Engineer: The target is a DUF2267 domain-containing protein from Bacillales.

Target sequence: MQEMDKKQITPVELAAGMMQATMRSIENGWDTLKPVLTAYLSEPVLTEAKEDELIREIYLAALALEIYCIPTAFETNIAQQVSKGMGTVMASEALSAHQLSEPIRLHYLPQFEAVNEEGADPADMALRLVHEAVRILYDRLALPLKPADPVNSLLWAKLFPFVVSIVGKWPIFAAKFEVAESGQEQERQ

Starting minibinder: NEELVKLLDEILYEAVEIYGEENFDEKVWEILDKNIDNDRVRFEAFKLVSSVKSFPSFFDDDDDPEDREEDIKIYMEFVLPMAKVILNR

A model of the two together, with the target as the first chain:
């Protein structure tokens, strides 16, 4: 492995960076997802408001999974700091707190915990969690496909790998950054 | 099957080099179709390998090629175990 030092970053900075990278990925991939998603909504034209709703719902699913997977990407103490950082970033905007943290806490995280309680090897668990995130997204969007069998659709074929690629940013971030509160590691708090 | 796992690892690296090419999905599907008999398993494997296509939207345009290659390597270490689970179903 490289002998070079990682860049230092605070938990809040890392959380904000991850959330921004997630939105950028959705925005960059939207031209590919939009026509497939539109075909499933049976609407001939998407309004700007509907398009924003769809993007927000995909963002919610991705964020929920990213939050749930923080402990798998970081050591326990660092994972706790990053999780608090995510909460801080979401809470810093009143609309974001209402539109992001509540749906994640109420609709996604309990279902992820239920899946996790079934037990599985880590890689199998990751597959199950991504599957559950997309299932919940389908339910929230009222898509015509049954939540229990989303894998049989072209939309699933596009969403599943997209969500996997978004969650996969955590290992990259963990490899590139050393998480520390500003200045505390070297000055003693 | 360890041989299939090695093949998927090679496909993932090759997919990184050809991402964005017009026939990416066809090339990946042909390799999987030849090597995996179970329709459900083959389709699930295809979906995971296809996740590489979404990876470039994560890149910062400022990154040099060596940094991008390292990021992809880290990402593949995240994805490959999931592919192994699918192969063993």

Analyst: Every structure and binding outcome here is a computed prediction, not a measurement.

Engineer: Describe the change in predicted affinity resulting from K47->M, in the binder's third helix.

Analyst: Predicted affinity rises. K47 rests against target A157, while methionine reaches both A157 and P161, and binder L48 now meets target V164. An uncharged, flexible side chain probably suits this nonpolar stretch of helix better than lysine does. This mutant becomes the parent.

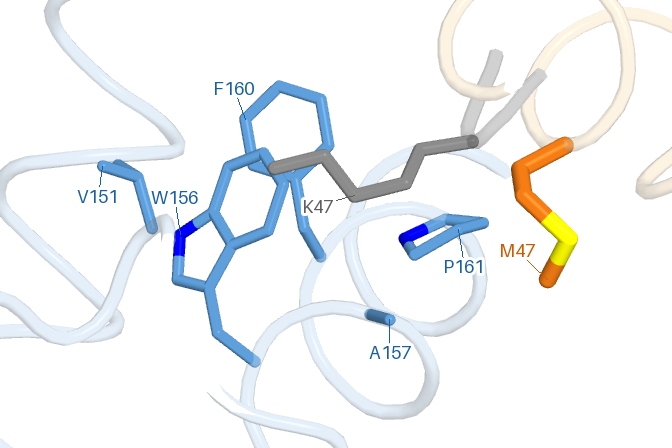
K47->M beside target W156, A157, F160 and P161, with the old side chain gray, the new one orange and target residues blue. The close-ups each come from a single predicted structure, whose polar contacts are dashed; a bond that most other predictions lack is treated as absent in the text.

Engineer: Is predicted binding impaired by S54->I, further along that helix?

Analyst: Yes, it is predicted to weaken. The serine only grazes target S165, whereas isoleucine lies against target F162. That added contact brings no benefit, perhaps because the site favors a small or polar residue. The parent keeps S54.

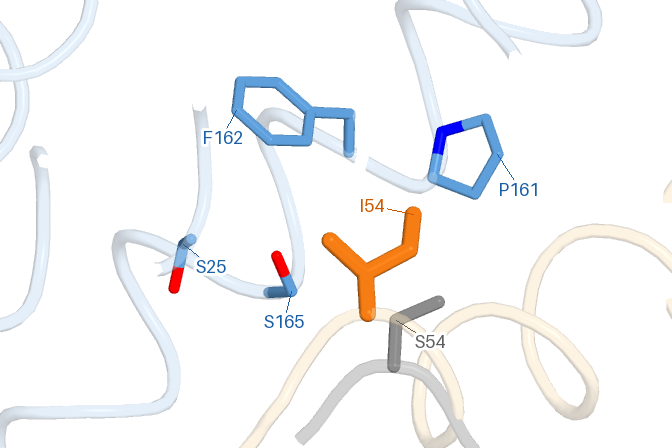
S54->I with target S25, P161, F162 and S165.

Engineer: How would you characterise the impact of F58->Y with Y75->M on the modelled bound state?

Analyst: The modelled complex is destabilised. In the fourth helix, F58 lies against target A21, R24 and K169. Tyrosine instead hydrogen-bonds to the target's G17 backbone and touches G17, A21, F173 and F177. In the fifth helix, methionine at 75 keeps target G168 but trades S165 for V164, while binder F55 picks up S165. Either substitution could be responsible, and neither is kept.

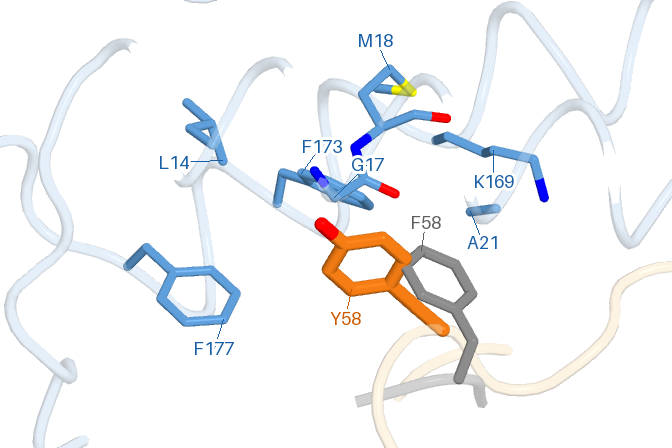
F58->Y with target G17, A21, K169, F173 and F177.

Engineer: Describe what E44->P with S51->Y, both in the third helix, does to predicted affinity.

Analyst: Predicted affinity falls sharply, and the mutant has no reliable bound arrangement. In the parent, E44 brushes target W156 and S51 sits against target P161. Proline may disrupt the helix, or tyrosine may be too large for the serine's space, but the pair cannot separate these explanations. The parent stands.

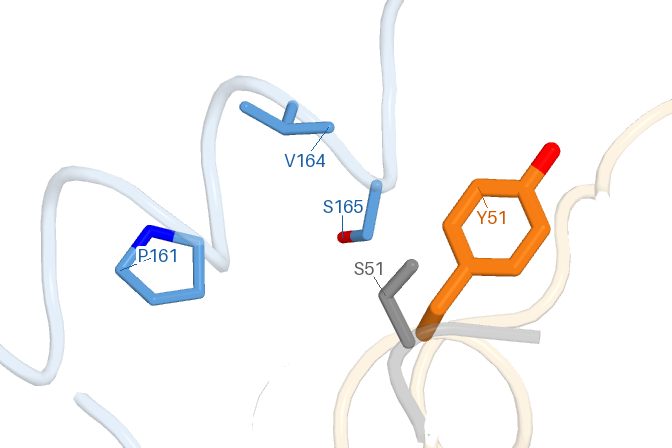
S51->Y with target P161, V164 and S165.

Engineer: Does V85->L, near the end of the fifth helix, impair predicted binding?

Analyst: Yes, predicted binding is impaired. Both side chains contact target A123, D124 and L127, so the contacts don't explain the loss. The shorter valine may simply fit better, and it stays.

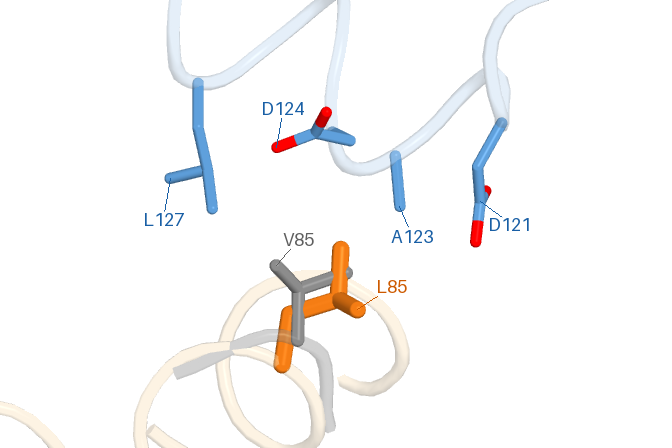
V85->L with target A123, D124 and L127.

Engineer: How would you characterise the effect of L48->K, in the third helix, on the modelled complex?

Analyst: The complex is predicted to be greatly destabilised, with no dependable placement of the binder. L48 sits against target V164 in a hydrophobic patch, where a lysine's charge would probably be shielded from water without a partner to compensate. The substitution is dropped.

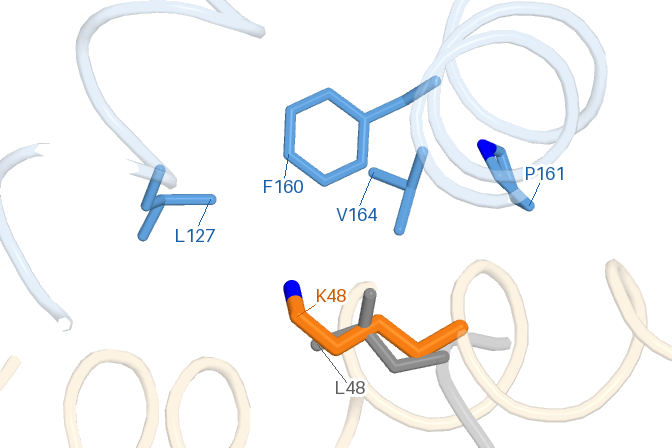
L48->K with target L127, F160, P161 and V164.

Engineer: What change in predicted affinity follows D71->L, in the fifth helix?

Analyst: Predicted affinity holds about steady. D71 touches target I172 and forms a salt bridge with target K176. Leucine gives up the bridge but lies against M4, I172 and K176, and binder D67 and E70 also meet target M4. The new packing may offset the lost charge pair. The parent keeps D71.

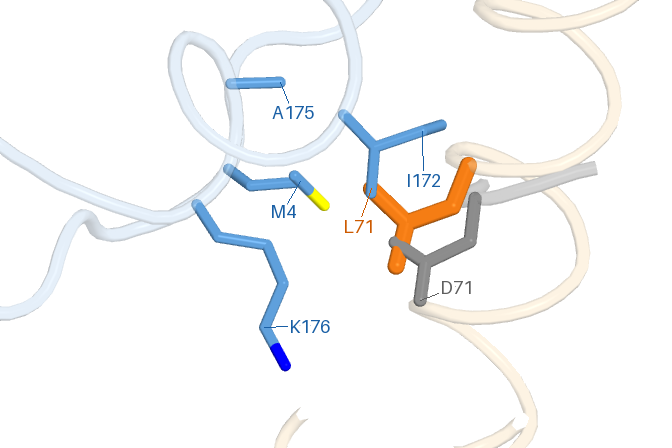
D71->L with target M4, I172 and K176.

Engineer: Is predicted binding impaired by D71->M together with Y75->N?

Analyst: Yes, the predicted loss is severe. Methionine keeps target I172 but loses the K176 salt bridge. Where Y75 covers target S165 and G168, asparagine only skims G168 and I172, and binder F55 also loses I172. Since leucine at 71 is tolerated without the bridge, I suspect the missing aromatic ring, though Y75->N is not isolated. Neither substitution is kept.

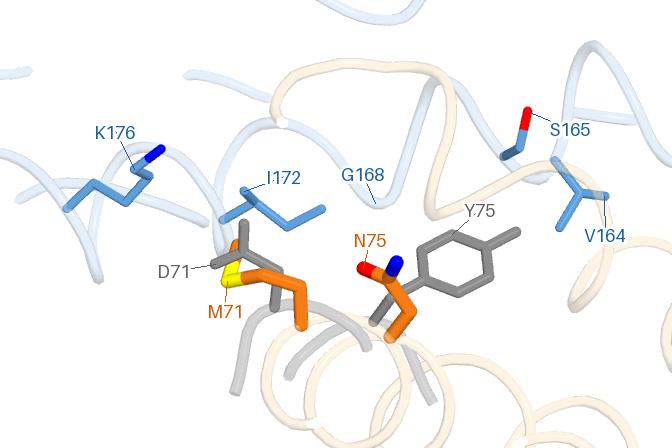
Y75->N and D71->M with target S165, G168, I172 and K176.

Engineer: How does E44->K on its own affect the modelled bound state?

Analyst: The modelled bound state is strongly destabilised. E44 only brushes target W156, lysine makes no lasting target contact, and binder F58 gains target I172. These small shifts don't explain so large a loss. Reversing the charge may disturb longer-range electrostatics or the binder's own helix. E44 stays.

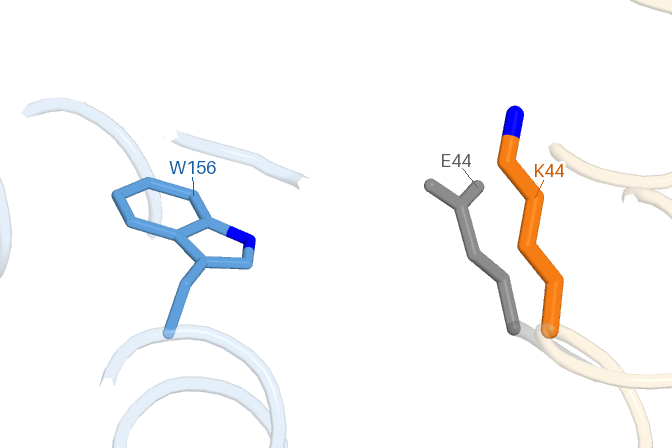
E44->K beside target W156.

Engineer: Describe the change in predicted affinity with L48->V.

Analyst: Predicted affinity rises. Leucine presses on target V164, whereas valine lightly touches target L127 and F160. Elsewhere, binder D60 gains a salt bridge with target R24, and binder F59 loses target F173. Taken with the lysine result, this suggests that the position favors a nonpolar residue, and that a smaller one lets the helices settle better. This mutant is the new parent.

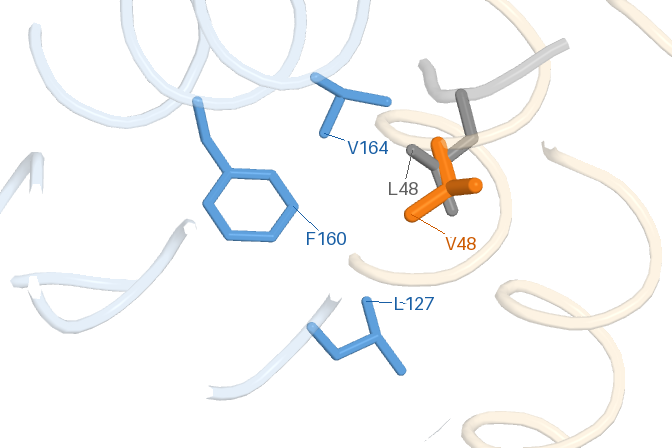
L48->V with target L127, F160 and V164.

Engineer: Do D67->W and I86->L, both in the fifth helix, impair predicted binding?

Analyst: Yes, predicted binding is much weaker. D67 just reaches target K176, while tryptophan lies against both M4 and K176. Position 86 contacts target L127 either way, and binder D60 loses its bridge to target R24. The bulky ring might shift the binder, but the pair doesn't show which substitution is responsible. Both are dropped.

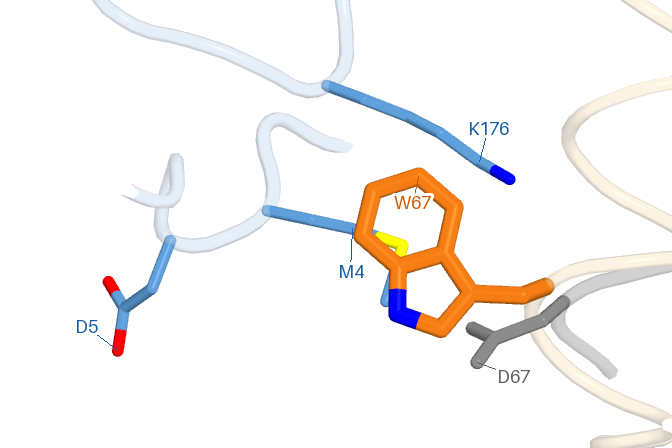
D67->W with target M4, D5 and K176.

Engineer: How would you characterise the impact of F55->M, in the loop after the third helix, on the modelled bound state?

Analyst: The modelled bound state is essentially unaltered. Methionine contacts target I172 as phenylalanine does. Binder E44 gains a hydrogen bond to target H131, while binder S54 loses contact with target F162. An aromatic ring seems unnecessary here, but the parent is unchanged.

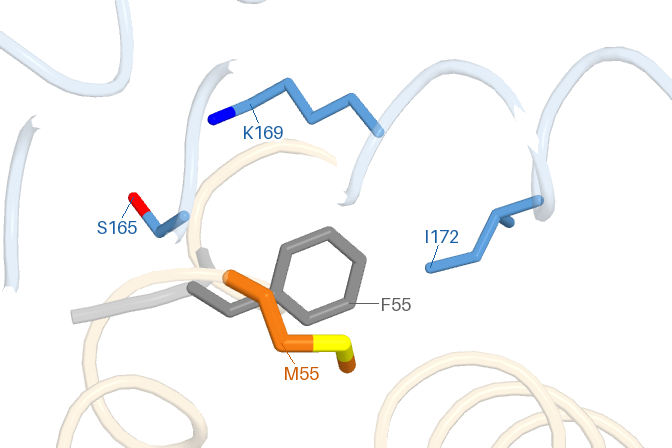
F55->M with target S165, K169 and I172.

Engineer: Describe the change in predicted affinity resulting from F55->E with D67->E.

Analyst: Predicted affinity rises. Position 55 leaves target I172 to hydrogen-bond with target S25 and form a salt bridge with K169. At 67, the longer glutamate turns a glancing contact with target K176 into a salt bridge. Binder F58 and Y75 now cover I172, although the S54 contact with target F162 and the D60 bridge to target R24 are lost. Pairing acids with the target's lysines plausibly helps, but neither substitution can take the credit alone. Both pass into the parent.

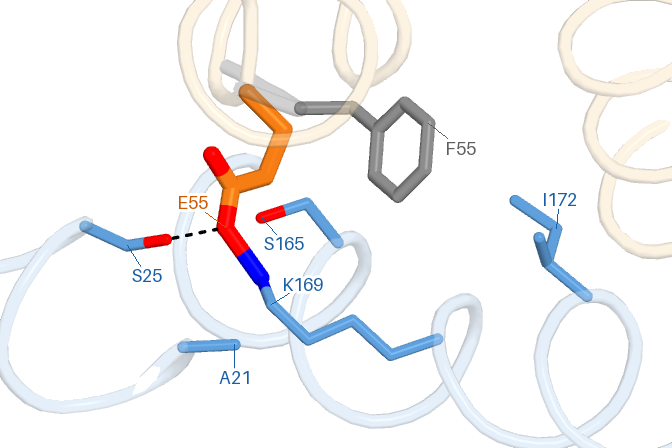
F55->E with target S25, K169 and I172.

Engineer: Is predicted binding impaired by S54->F?

Analyst: Yes, it is predicted to suffer. Serine sits lightly by target P161, F162 and S165, while phenylalanine presses against T32, P161 and F162. As with isoleucine, a larger hydrophobic side chain adds contact yet fares worse, which again suggests a preference for something small or polar. S54 stays.

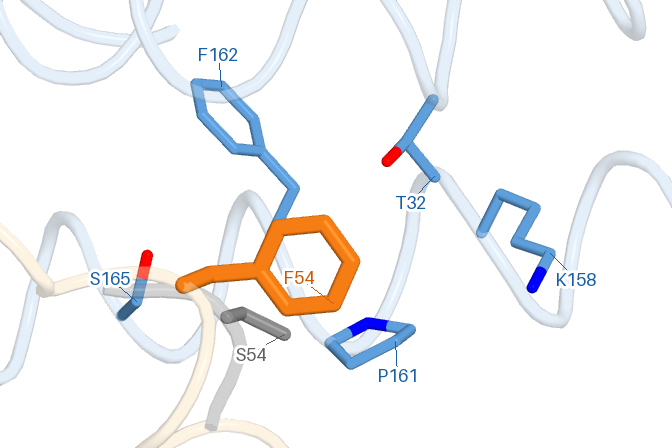
S54->F with target T32, P161, F162 and S165.

Engineer: How would you characterise the effect of I86->L alone on the modelled complex?

Analyst: The modelled complex is destabilised. Both isomers contact target L127, and the mutant even gains contacts with target R24, through binder P56 and a D60 salt bridge. The contacts don't explain the loss, though isoleucine's branching may fit better. This substitution may also have contributed to the decline when paired with D67->W. The parent keeps I86.

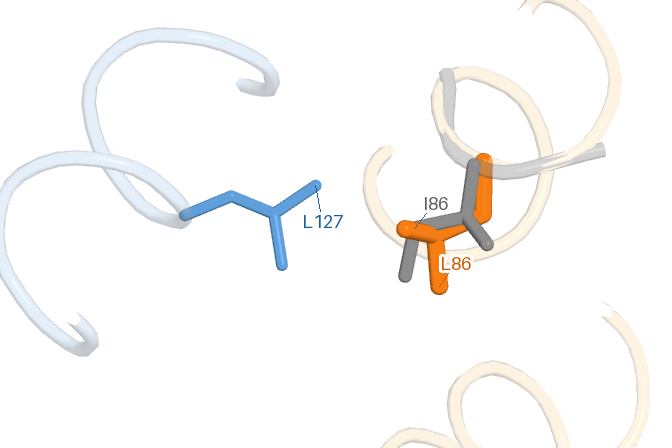
I86->L beside target L127.

Engineer: Which design comes out best overall?

Analyst: The one carrying K47->M, L48->V, F55->E and D67->E. It is predicted to bind far better than the starting design, with a confidently modelled interface.

Final sequence: NEELVKLLDEILYEAVEIYGEENFDEKVWEILDKNIDNDRVRFEAFMVVSSVKSEPSFFDDDDDPEEREEDIKIYMEFVLPMAKVILNR

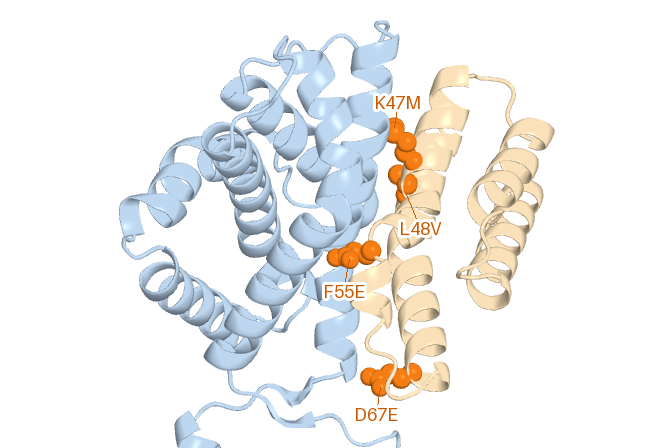
The final complex, with the target pale blue, the binder pale orange and side chains that differ from the start as orange spheres.

Engineer: What does this target want from a binder?

Analyst: The predictions favor a closely fitted nonpolar center with acidic residues around it. On the binder's third helix, F43, a flexible M47, a compact V48 and a small S51 cover the target stretch from W156 to V164. On the fifth, I74, Y75 and F78 cover the target from S165 to I172, while M82, V85 and I86 gather around target L127. Binder F58 and F59 also meet target I172. Several of these positions are never varied, so their role is inferred from the modelled contacts alone.

At the edges, the predictions favor glutamates at binder 55 and 67, taken as a pair, facing target K169 and K176. Binder D71 also pairs with K176, although leucine does about as well there.

They disfavor lysine at binder 44 or 48, large hydrophobic residues at 54, and leucine in place of the beta-branched residues at 85 and 86. Both mutants that replace Y75 fare worse, as do those with tyrosine at 51 or tryptophan at 67, though each carries a second substitution. Extra contact alone is a poor guide here: the predictions appear to favor side chains whose size and charge match the site.